# Substitutions in a nanobody directed at a secreted Cytophagales protein

The target was a secreted protein from Cytophagales bacteria, possibly a single domain of it. The site combined β-strands bearing aromatic and aliphatic side chains with loops rich in acidic residues.

Target sequence: MMHPLVILYVWLLGAVPAPEAAPLPAARDICQLKGSVYVTDNPQEAHFRVYIEEYESSAKLLVYSEENRLFADQPGLWHFTDKPAFANFKIYLAESRAFADFTIAYTDVASFAGCR

Starting binder, a 125-residue nanobody: QVQLVESGGGSVQAGGSLRLSCAASGQPSSLLNRGWFRQAPGKEREGVAALKVLNGSTYYADSVKGRFTVSLDNAKNTVYLQMNSLKPEDTALYYCAASRKYSDDPLEEDANYYWGQGTQVTVSA

Modelled complex:
């Protein structure tokens, strides 16, 4: 008869975690986020859960939307894409701050983009 | 959750004008695309006019260019469709639509769009 701990050990070794495109960063690493972003409807697919504030003053990170992927090359410059395979990271739009990993607001001034 | 409520539909003679309104609630700051679709009897729903919220870029179906104008009032979270020089072929049920997701072509229908109930526009000859 197999020992209960052996059964549990085999089960844990046999479980393959869902692939992640990148490790989830520490809170300060979110301040370096840039590049192409995909908005998913599935929180399990997202690298980050994000709450969108109504005011820039309330948000941790100000995001400027770049139309050209090549210009999303500085922190807070995000190129939104509808093609998840081309995204550098994925976000889920949280319904509340409590469910979110961090908060953002959109800015129309690129030099304002980034963490506050 | 996002909810959309249209108003402003009605009947008008050809050459006339109407203004449709679409008020958004339930986290409207998360919306990246806002627009209008229409469905005439016996036809598939088609994109009419849309805008990308973050940069204000506007997009129009060829059939309405120069006659229709889409705009956004951020303070009221309301999108408008100003319809001028209306023609009988503009007769349709007009739907307000919005998405929390980016789309390269906001006039293409996406399964992730939020929809209003629709408002009828009837243009008589």

All structures and outcomes here were computed, and no affinity was measured. Numbering is sequential along each chain rather than by antibody convention. Each mutant was made from, and compared with, the best binder so far, called the working design.

## Contacts of the three binding loops

The first mutant was Asn55Ile/Ser103Asp. Asn55, in CDR2, had hydrogen-bonded to target Glu67, while Ser103, in CDR3, had grazed target Asp82. Predicted affinity was essentially unchanged, and the starting design was retained. Ile55 lay against target Thr81 and Asp82, and Asp103 made no lasting contact. Binder Leu32 moved from target Phe80 and Tyr106 to Val39, and binder Lys52 paired with target Asp82, so new contacts may have offset those lost.

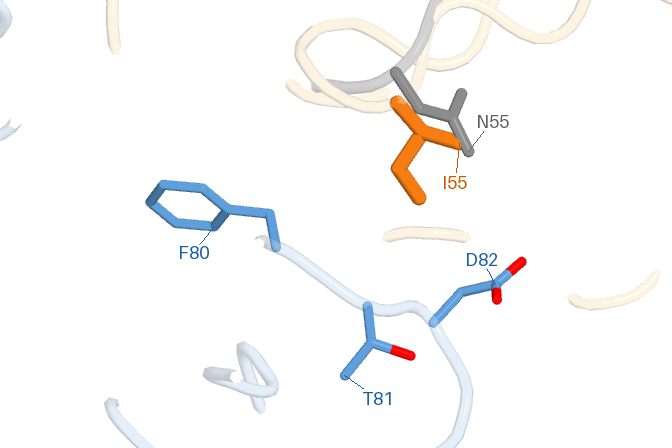
Asn55Ile near target Phe80, Thr81 and Asp82, with the old binder laid onto the new pose (old side chain gray, new orange, target residues blue). Throughout, dashed lines are the polar contacts of just the one model drawn; some don't hold up in repeat predictions, and the text doesn't count them.

In Gln27Tyr/Ser57Lys, the original CDR1 glutamine had hydrogen-bonded to the backbone of target Ala94, and the CDR2 serine had no persistent partner. The pair gave a predicted gain and became the working design. Tyr27 rested against target Tyr51, Ala94 and Glu95 and hydrogen-bonded to the Ile52 and Ala94 backbones. Lys57 stayed free, so the tyrosine, combining a broad ring with a polar tip, was the likelier contributor, although it was not tested alone.

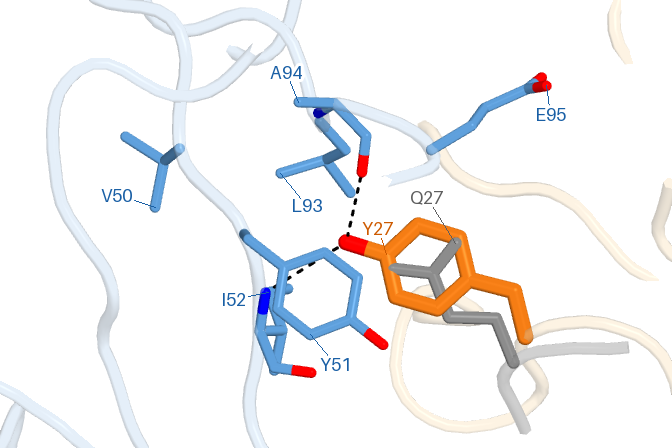
Gln27Tyr beside target Tyr51, Ile52, Ala94 and Glu95.

Tyr27Phe/Lys101Glu altered that tyrosine and a CDR3 lysine that had hydrogen-bonded to target Tyr38. Predicted affinity fell sharply. No reliable binding arrangement emerged. Phenylalanine lacks the hydrogen-bonding hydroxyl, and glutamate brought negative charge toward an acidic site; either could have been responsible.

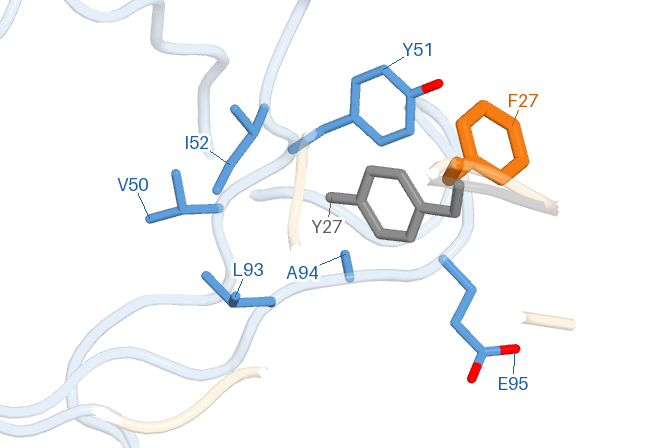
Tyr27Phe laid onto the earlier design's pose, near target Tyr51, Ile52 and Ala94.

Ser29Arg/Asn55Ser replaced a CDR1 serine bonded to the backbone of target Ile52 and the asparagine bonded to target Glu67. This mutant outperformed the working design in silico and succeeded it. Arg29 kept the backbone bond, added one to target Tyr51 and extended along Ile52, Glu53 and Glu54. Ser55 still touched target Glu67, and binder Ser30 met target Leu93. A long, positive side chain plausibly suited the glutamate-bearing loop, though the serine may have shared the credit.

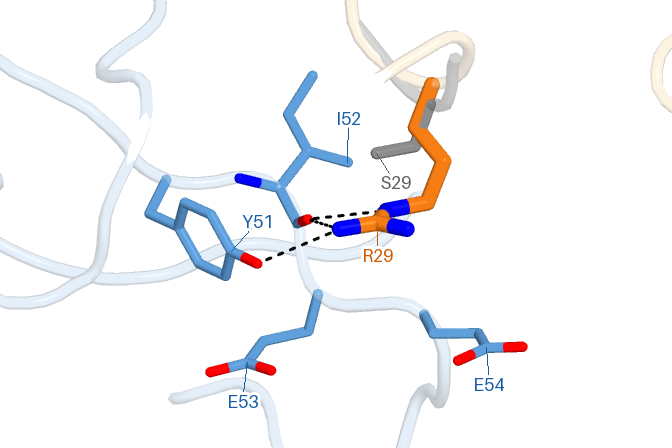
Ser29Arg alongside target Tyr51, Ile52, Glu53 and Glu54.

Tyr27Asp/Arg100Phe exchanged the ring lying between target Tyr51 and Ala94, along with a CDR3 arginine that had touched target Leu93, bonded to its backbone and formed a salt bridge with Glu95. A large predicted loss followed. The complex could not be modelled with confidence. Removing a positive charge and adding a negative one near target Glu95 probably compounded the loss of the ring.

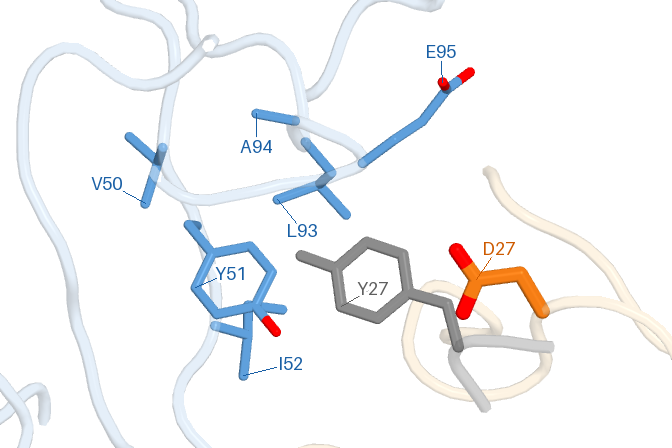
Tyr27Asp with target Tyr51, Ile52, Ala94 and Glu95.

## The surface around target Phe80 and its neighboring contacts

Leu32Lys/Leu54Met changed two binder leucines, the first in contact with target Val39 and the second with target Ser65, Phe80 and Tyr106. The combination was computed to be strongly unfavorable. Its placement on the target was uncertain. A charged lysine beside a nonpolar valine was a plausible cause, but an effect of the flexible methionine could not be excluded.

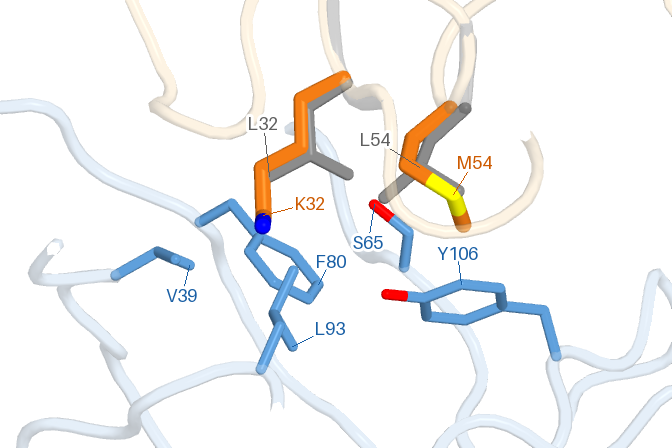
Leu54Met and Leu32Lys laid onto the earlier design's pose, near target Val39, Phe80 and Tyr106.

Leu54Ala/Ser55Asn shortened the same CDR2 leucine and restored asparagine in place of the serine touching target Glu67. Predicted affinity fell. Ala54 still reached target Phe80 and Tyr106, while Asn55 touched Ser65 and bonded to Glu67, which also engaged binder Lys52 and Lys57. However, binder Tyr27 lost its bond to target Ile52, and binder Arg100 its salt bridge. Alanine may have covered the aromatic surface too thinly, or the distant losses may have outweighed the local additions.

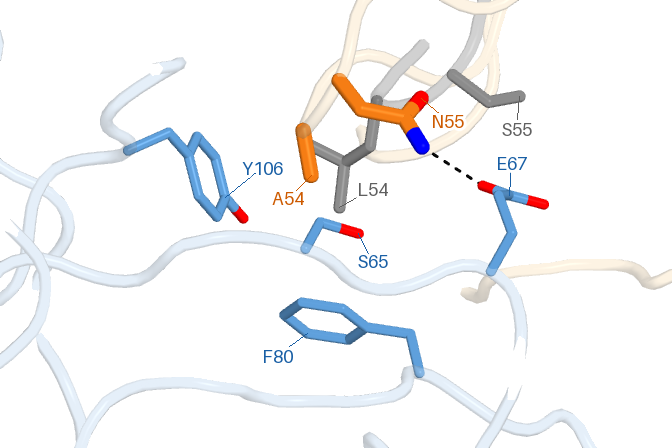
Leu54Ala and Ser55Asn with target Ser65, Glu67, Phe80 and Tyr106.

Tyr27Asn/Asp104His replaced the CDR1 tyrosine at target Tyr51 and Ala94, and a CDR3 aspartate whose backbone had bonded to target Asp82 despite their like charges. The mutant underperformed by a wide margin in silico. No dependable pose was found. Any relief of repulsion was apparently insufficient, perhaps because asparagine could not span the space the ring had filled.

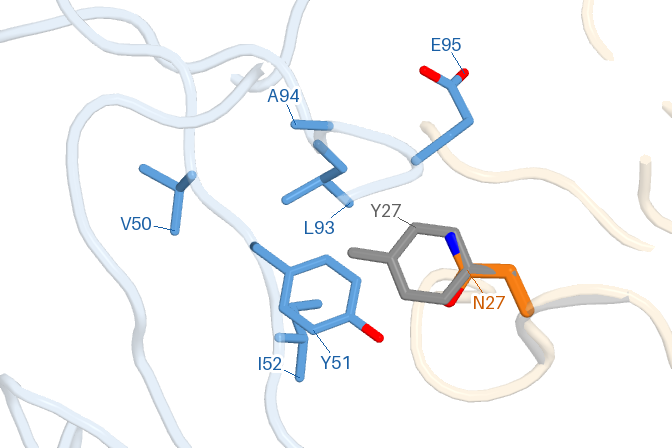
Tyr27Asn laid onto the earlier design's pose, near target Tyr51, Ile52 and Ala94.

In Arg29Pro/Tyr102Trp, the arginine had run along target residues Tyr51 to Glu54, and the CDR3 tyrosine had contacted target Phe80, Thr81 and Asp82. The predicted loss was large. Pro29 only brushed target Ile52, whereas Trp102 stayed against Phe80 and Thr81 and bonded to the Phe80 backbone. Binder Tyr27 and Arg100 also lost contacts. Proline can neither donate hydrogen bonds nor match arginine's reach, making it the likelier cause.

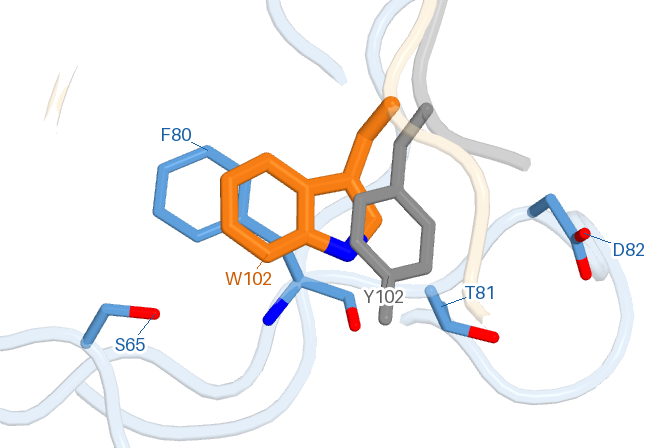
Tyr102Trp near target Ser65, Phe80, Thr81 and Asp82.

## CDR1 and the segment around target Ile52

Tyr27Trp/Leu54Gly enlarged the ring that had bonded to the target Ile52 and Ala94 backbones and removed the side chain covering target Phe80 and Tyr106. Predicted affinity dropped steeply. The model offered no trustworthy pose. Tryptophan may have fitted poorly, and glycine would have left the aromatic patch uncovered while loosening CDR2.

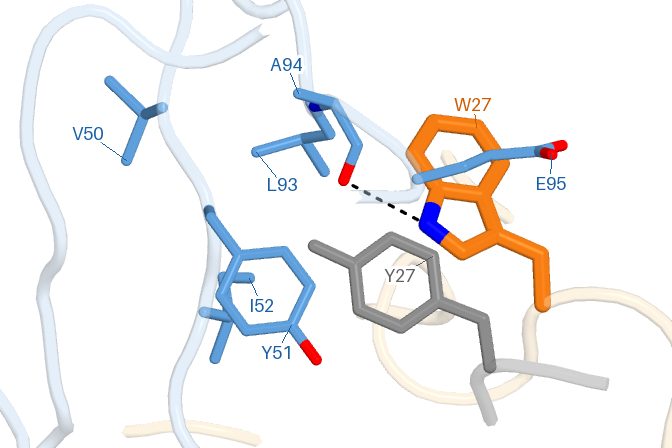
Tyr27Trp with target Tyr51, Ile52, Ala94 and Glu95.

Tyr27Leu/Arg29Asn changed both CDR1 residues that had hydrogen-bonded to the backbone of target Ile52. This was computed to be highly unfavorable. Leu27 touched only target Glu95, Asn29 skimmed Ile52 and Glu54, and binder Leu54 left target Ser65. The shorter side chains seemed unable to sustain the hydrogen bonding and close fit of their predecessors.

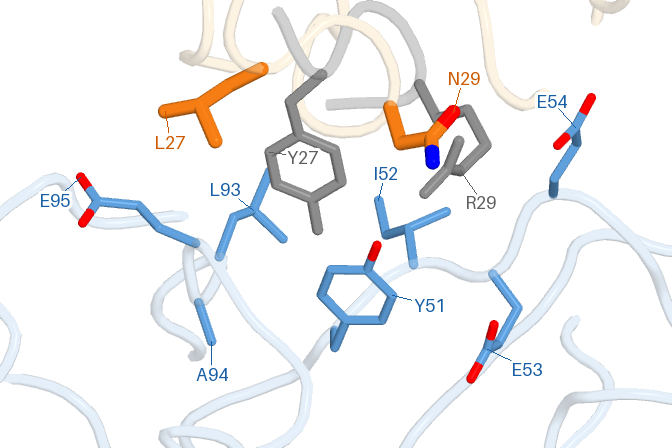
Tyr27Leu and Arg29Asn facing target Tyr51, Ile52, Glu54 and Glu95.

Ser30Gly/Asp104Glu involved the serine resting on target Leu93 and the aspartate lying against target Asp82. The result was a predicted loss. Gly30 made only glancing contact with target Ile52 and Leu93. Glu104 kept the backbone bond to Asp82 but no longer lay against it, and binder Arg29 withdrew from target Glu53. Reduced surface contact may have outweighed the greater separation of like charges.

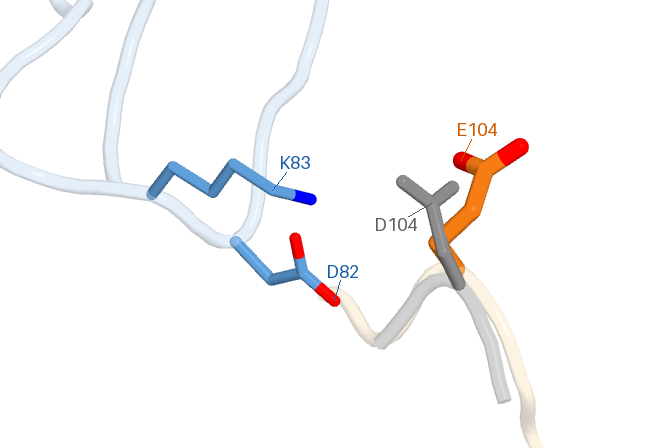
Asp104Glu beside target Asp82 and Lys83.

## Binder side chains around target Phe80 and Glu67

Leu54Pro/Tyr102Phe substituted the leucine touching target Ser65, Phe80 and Tyr106 and the tyrosine touching target Phe80, Thr81 and Asp82. Predicted affinity rose, and this became the working design. Pro54 retained target Phe80 and Tyr106, and Phe102 retained Phe80 and Thr81. Target Glu67 gained a salt bridge from binder Lys52, a hydrogen bond from Ser55 and contact with Lys57. Similar Glu67 contacts had appeared with Ala54 without a predicted gain, so they were an incomplete explanation. Proline may also have stiffened CDR2, but its effect was not separated from that of phenylalanine.

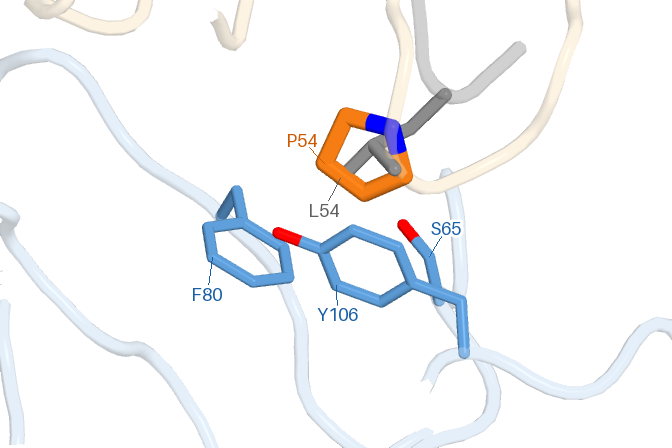
Leu54Pro with target Ser65, Phe80 and Tyr106.

Ser55Tyr/Phe102Leu replaced the serine bonded to target Glu67 and the ring against target Phe80 and Thr81. The mutant underperformed markedly in silico. Tyr55 spread across target Ser65, Glu66, Glu67 and Phe80 and bonded to the Phe80 backbone, but its position no longer supplied a bond to Glu67, and the binder Lys52 salt bridge disappeared. Leu102 kept only target Phe80. The added bulk apparently could not compensate for the lost polar pairing and aromatic ring.

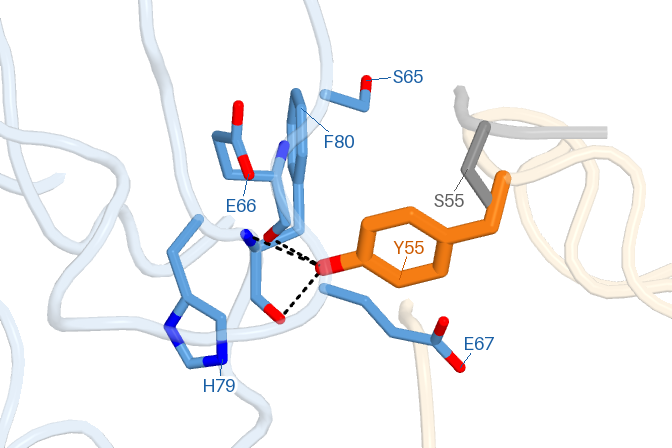
Ser55Tyr among target Ser65, Glu66, Glu67 and Phe80.

In Leu32Tyr/Ser55Thr, the leucine had contacted target Val39 and Leu93, and the serine had bonded to target Glu67. A substantial predicted loss resulted. Tyr32 kept both partners, reached target Phe80 and bonded to Tyr106, while Thr55 preserved the Glu67 bond. Binder Pro54 lost contact with target Phe80, hinting at crowding, but the contacts did not explain so large a decline.

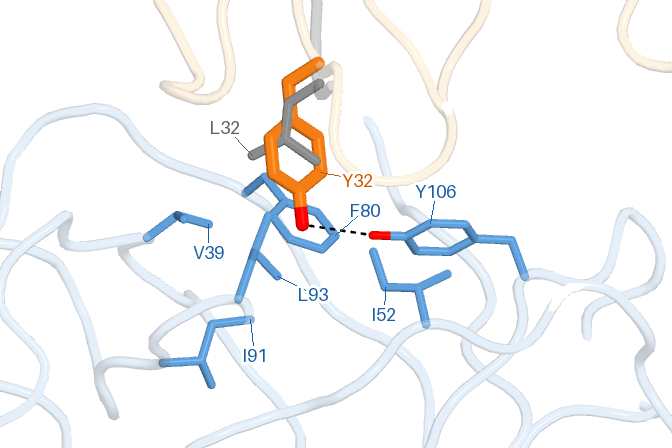
Leu32Tyr among target Val39, Phe80, Leu93 and Tyr106.

Tyr27Gln/Pro54Leu returned two positions to their starting residues, removing the tyrosine at target Tyr51, Ile52, Ala94 and Glu95 and the proline at target Phe80 and Tyr106. Predicted affinity fell greatly. No well-defined pose remained. Leu54 had been accommodated alongside Tyr27 earlier, which suggested that losing the tyrosine mattered more.

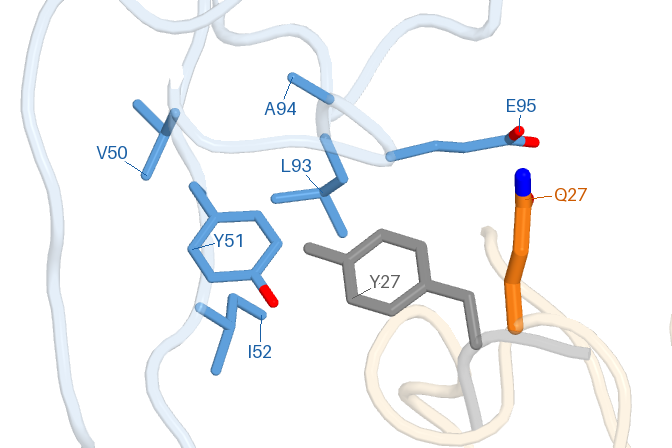
Tyr27Gln laid onto the earlier design's pose, near target Tyr51, Ile52 and Ala94.

## The resulting design and the target's preferences

The best design carried Gln27Tyr/Ser29Arg/Leu54Pro/Asn55Ser/Ser57Lys/Tyr102Phe. It showed a large predicted gain over the start, with a confidently modelled interface.

Final sequence: QVQLVESGGGSVQAGGSLRLSCAASGYPRSLLNRGWFRQAPGKEREGVAALKVPSGKTYYADSVKGRFTVSLDNAKNTVYLQMNSLKPEDTALYYCAASRKFSDDPLEEDANYYWGQGTQVTVSA

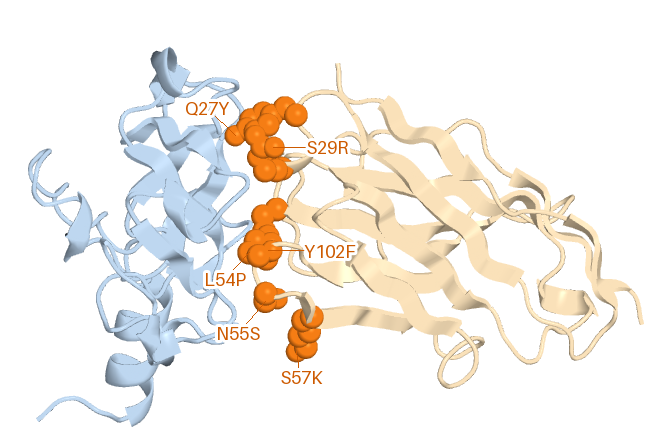
The final complex, with the target pale blue, the binder pale orange and side chains differing from the start as orange spheres.

Because substitutions came in pairs, preferences at single positions remained inferences. In CDR1, the predictions favored tyrosine at 27, providing a ring against target Tyr51 and hydrogen bonds to the Ile52 and Ala94 backbones, and long, positive arginine at 29 beside target Glu54. Serine at 30 and leucine at 32 covered target Leu93, with the leucine also reaching Val39.

Around target Phe80, they favored compact, nonpolar proline at binder position 54 together with an aromatic phenylalanine at 102. Target Glu67 was best served by a small hydrogen-bonding serine at 55, flanked by binder Lys52 and Lys57. In CDR3, Arg100, Lys101 and the Asp104 backbone supplied hydrogen bonds to target Leu93, Tyr38 and Asp82, respectively.

Mutants that replaced binder Tyr27, removed the positive side chains at 29, 100 or 101, put charge or bulk at 32, or cut position 54 to alanine or glycine all brought predicted losses. The predictions favored avoiding these changes and preserving the fit across all three loops over simply adding contacts with larger side chains.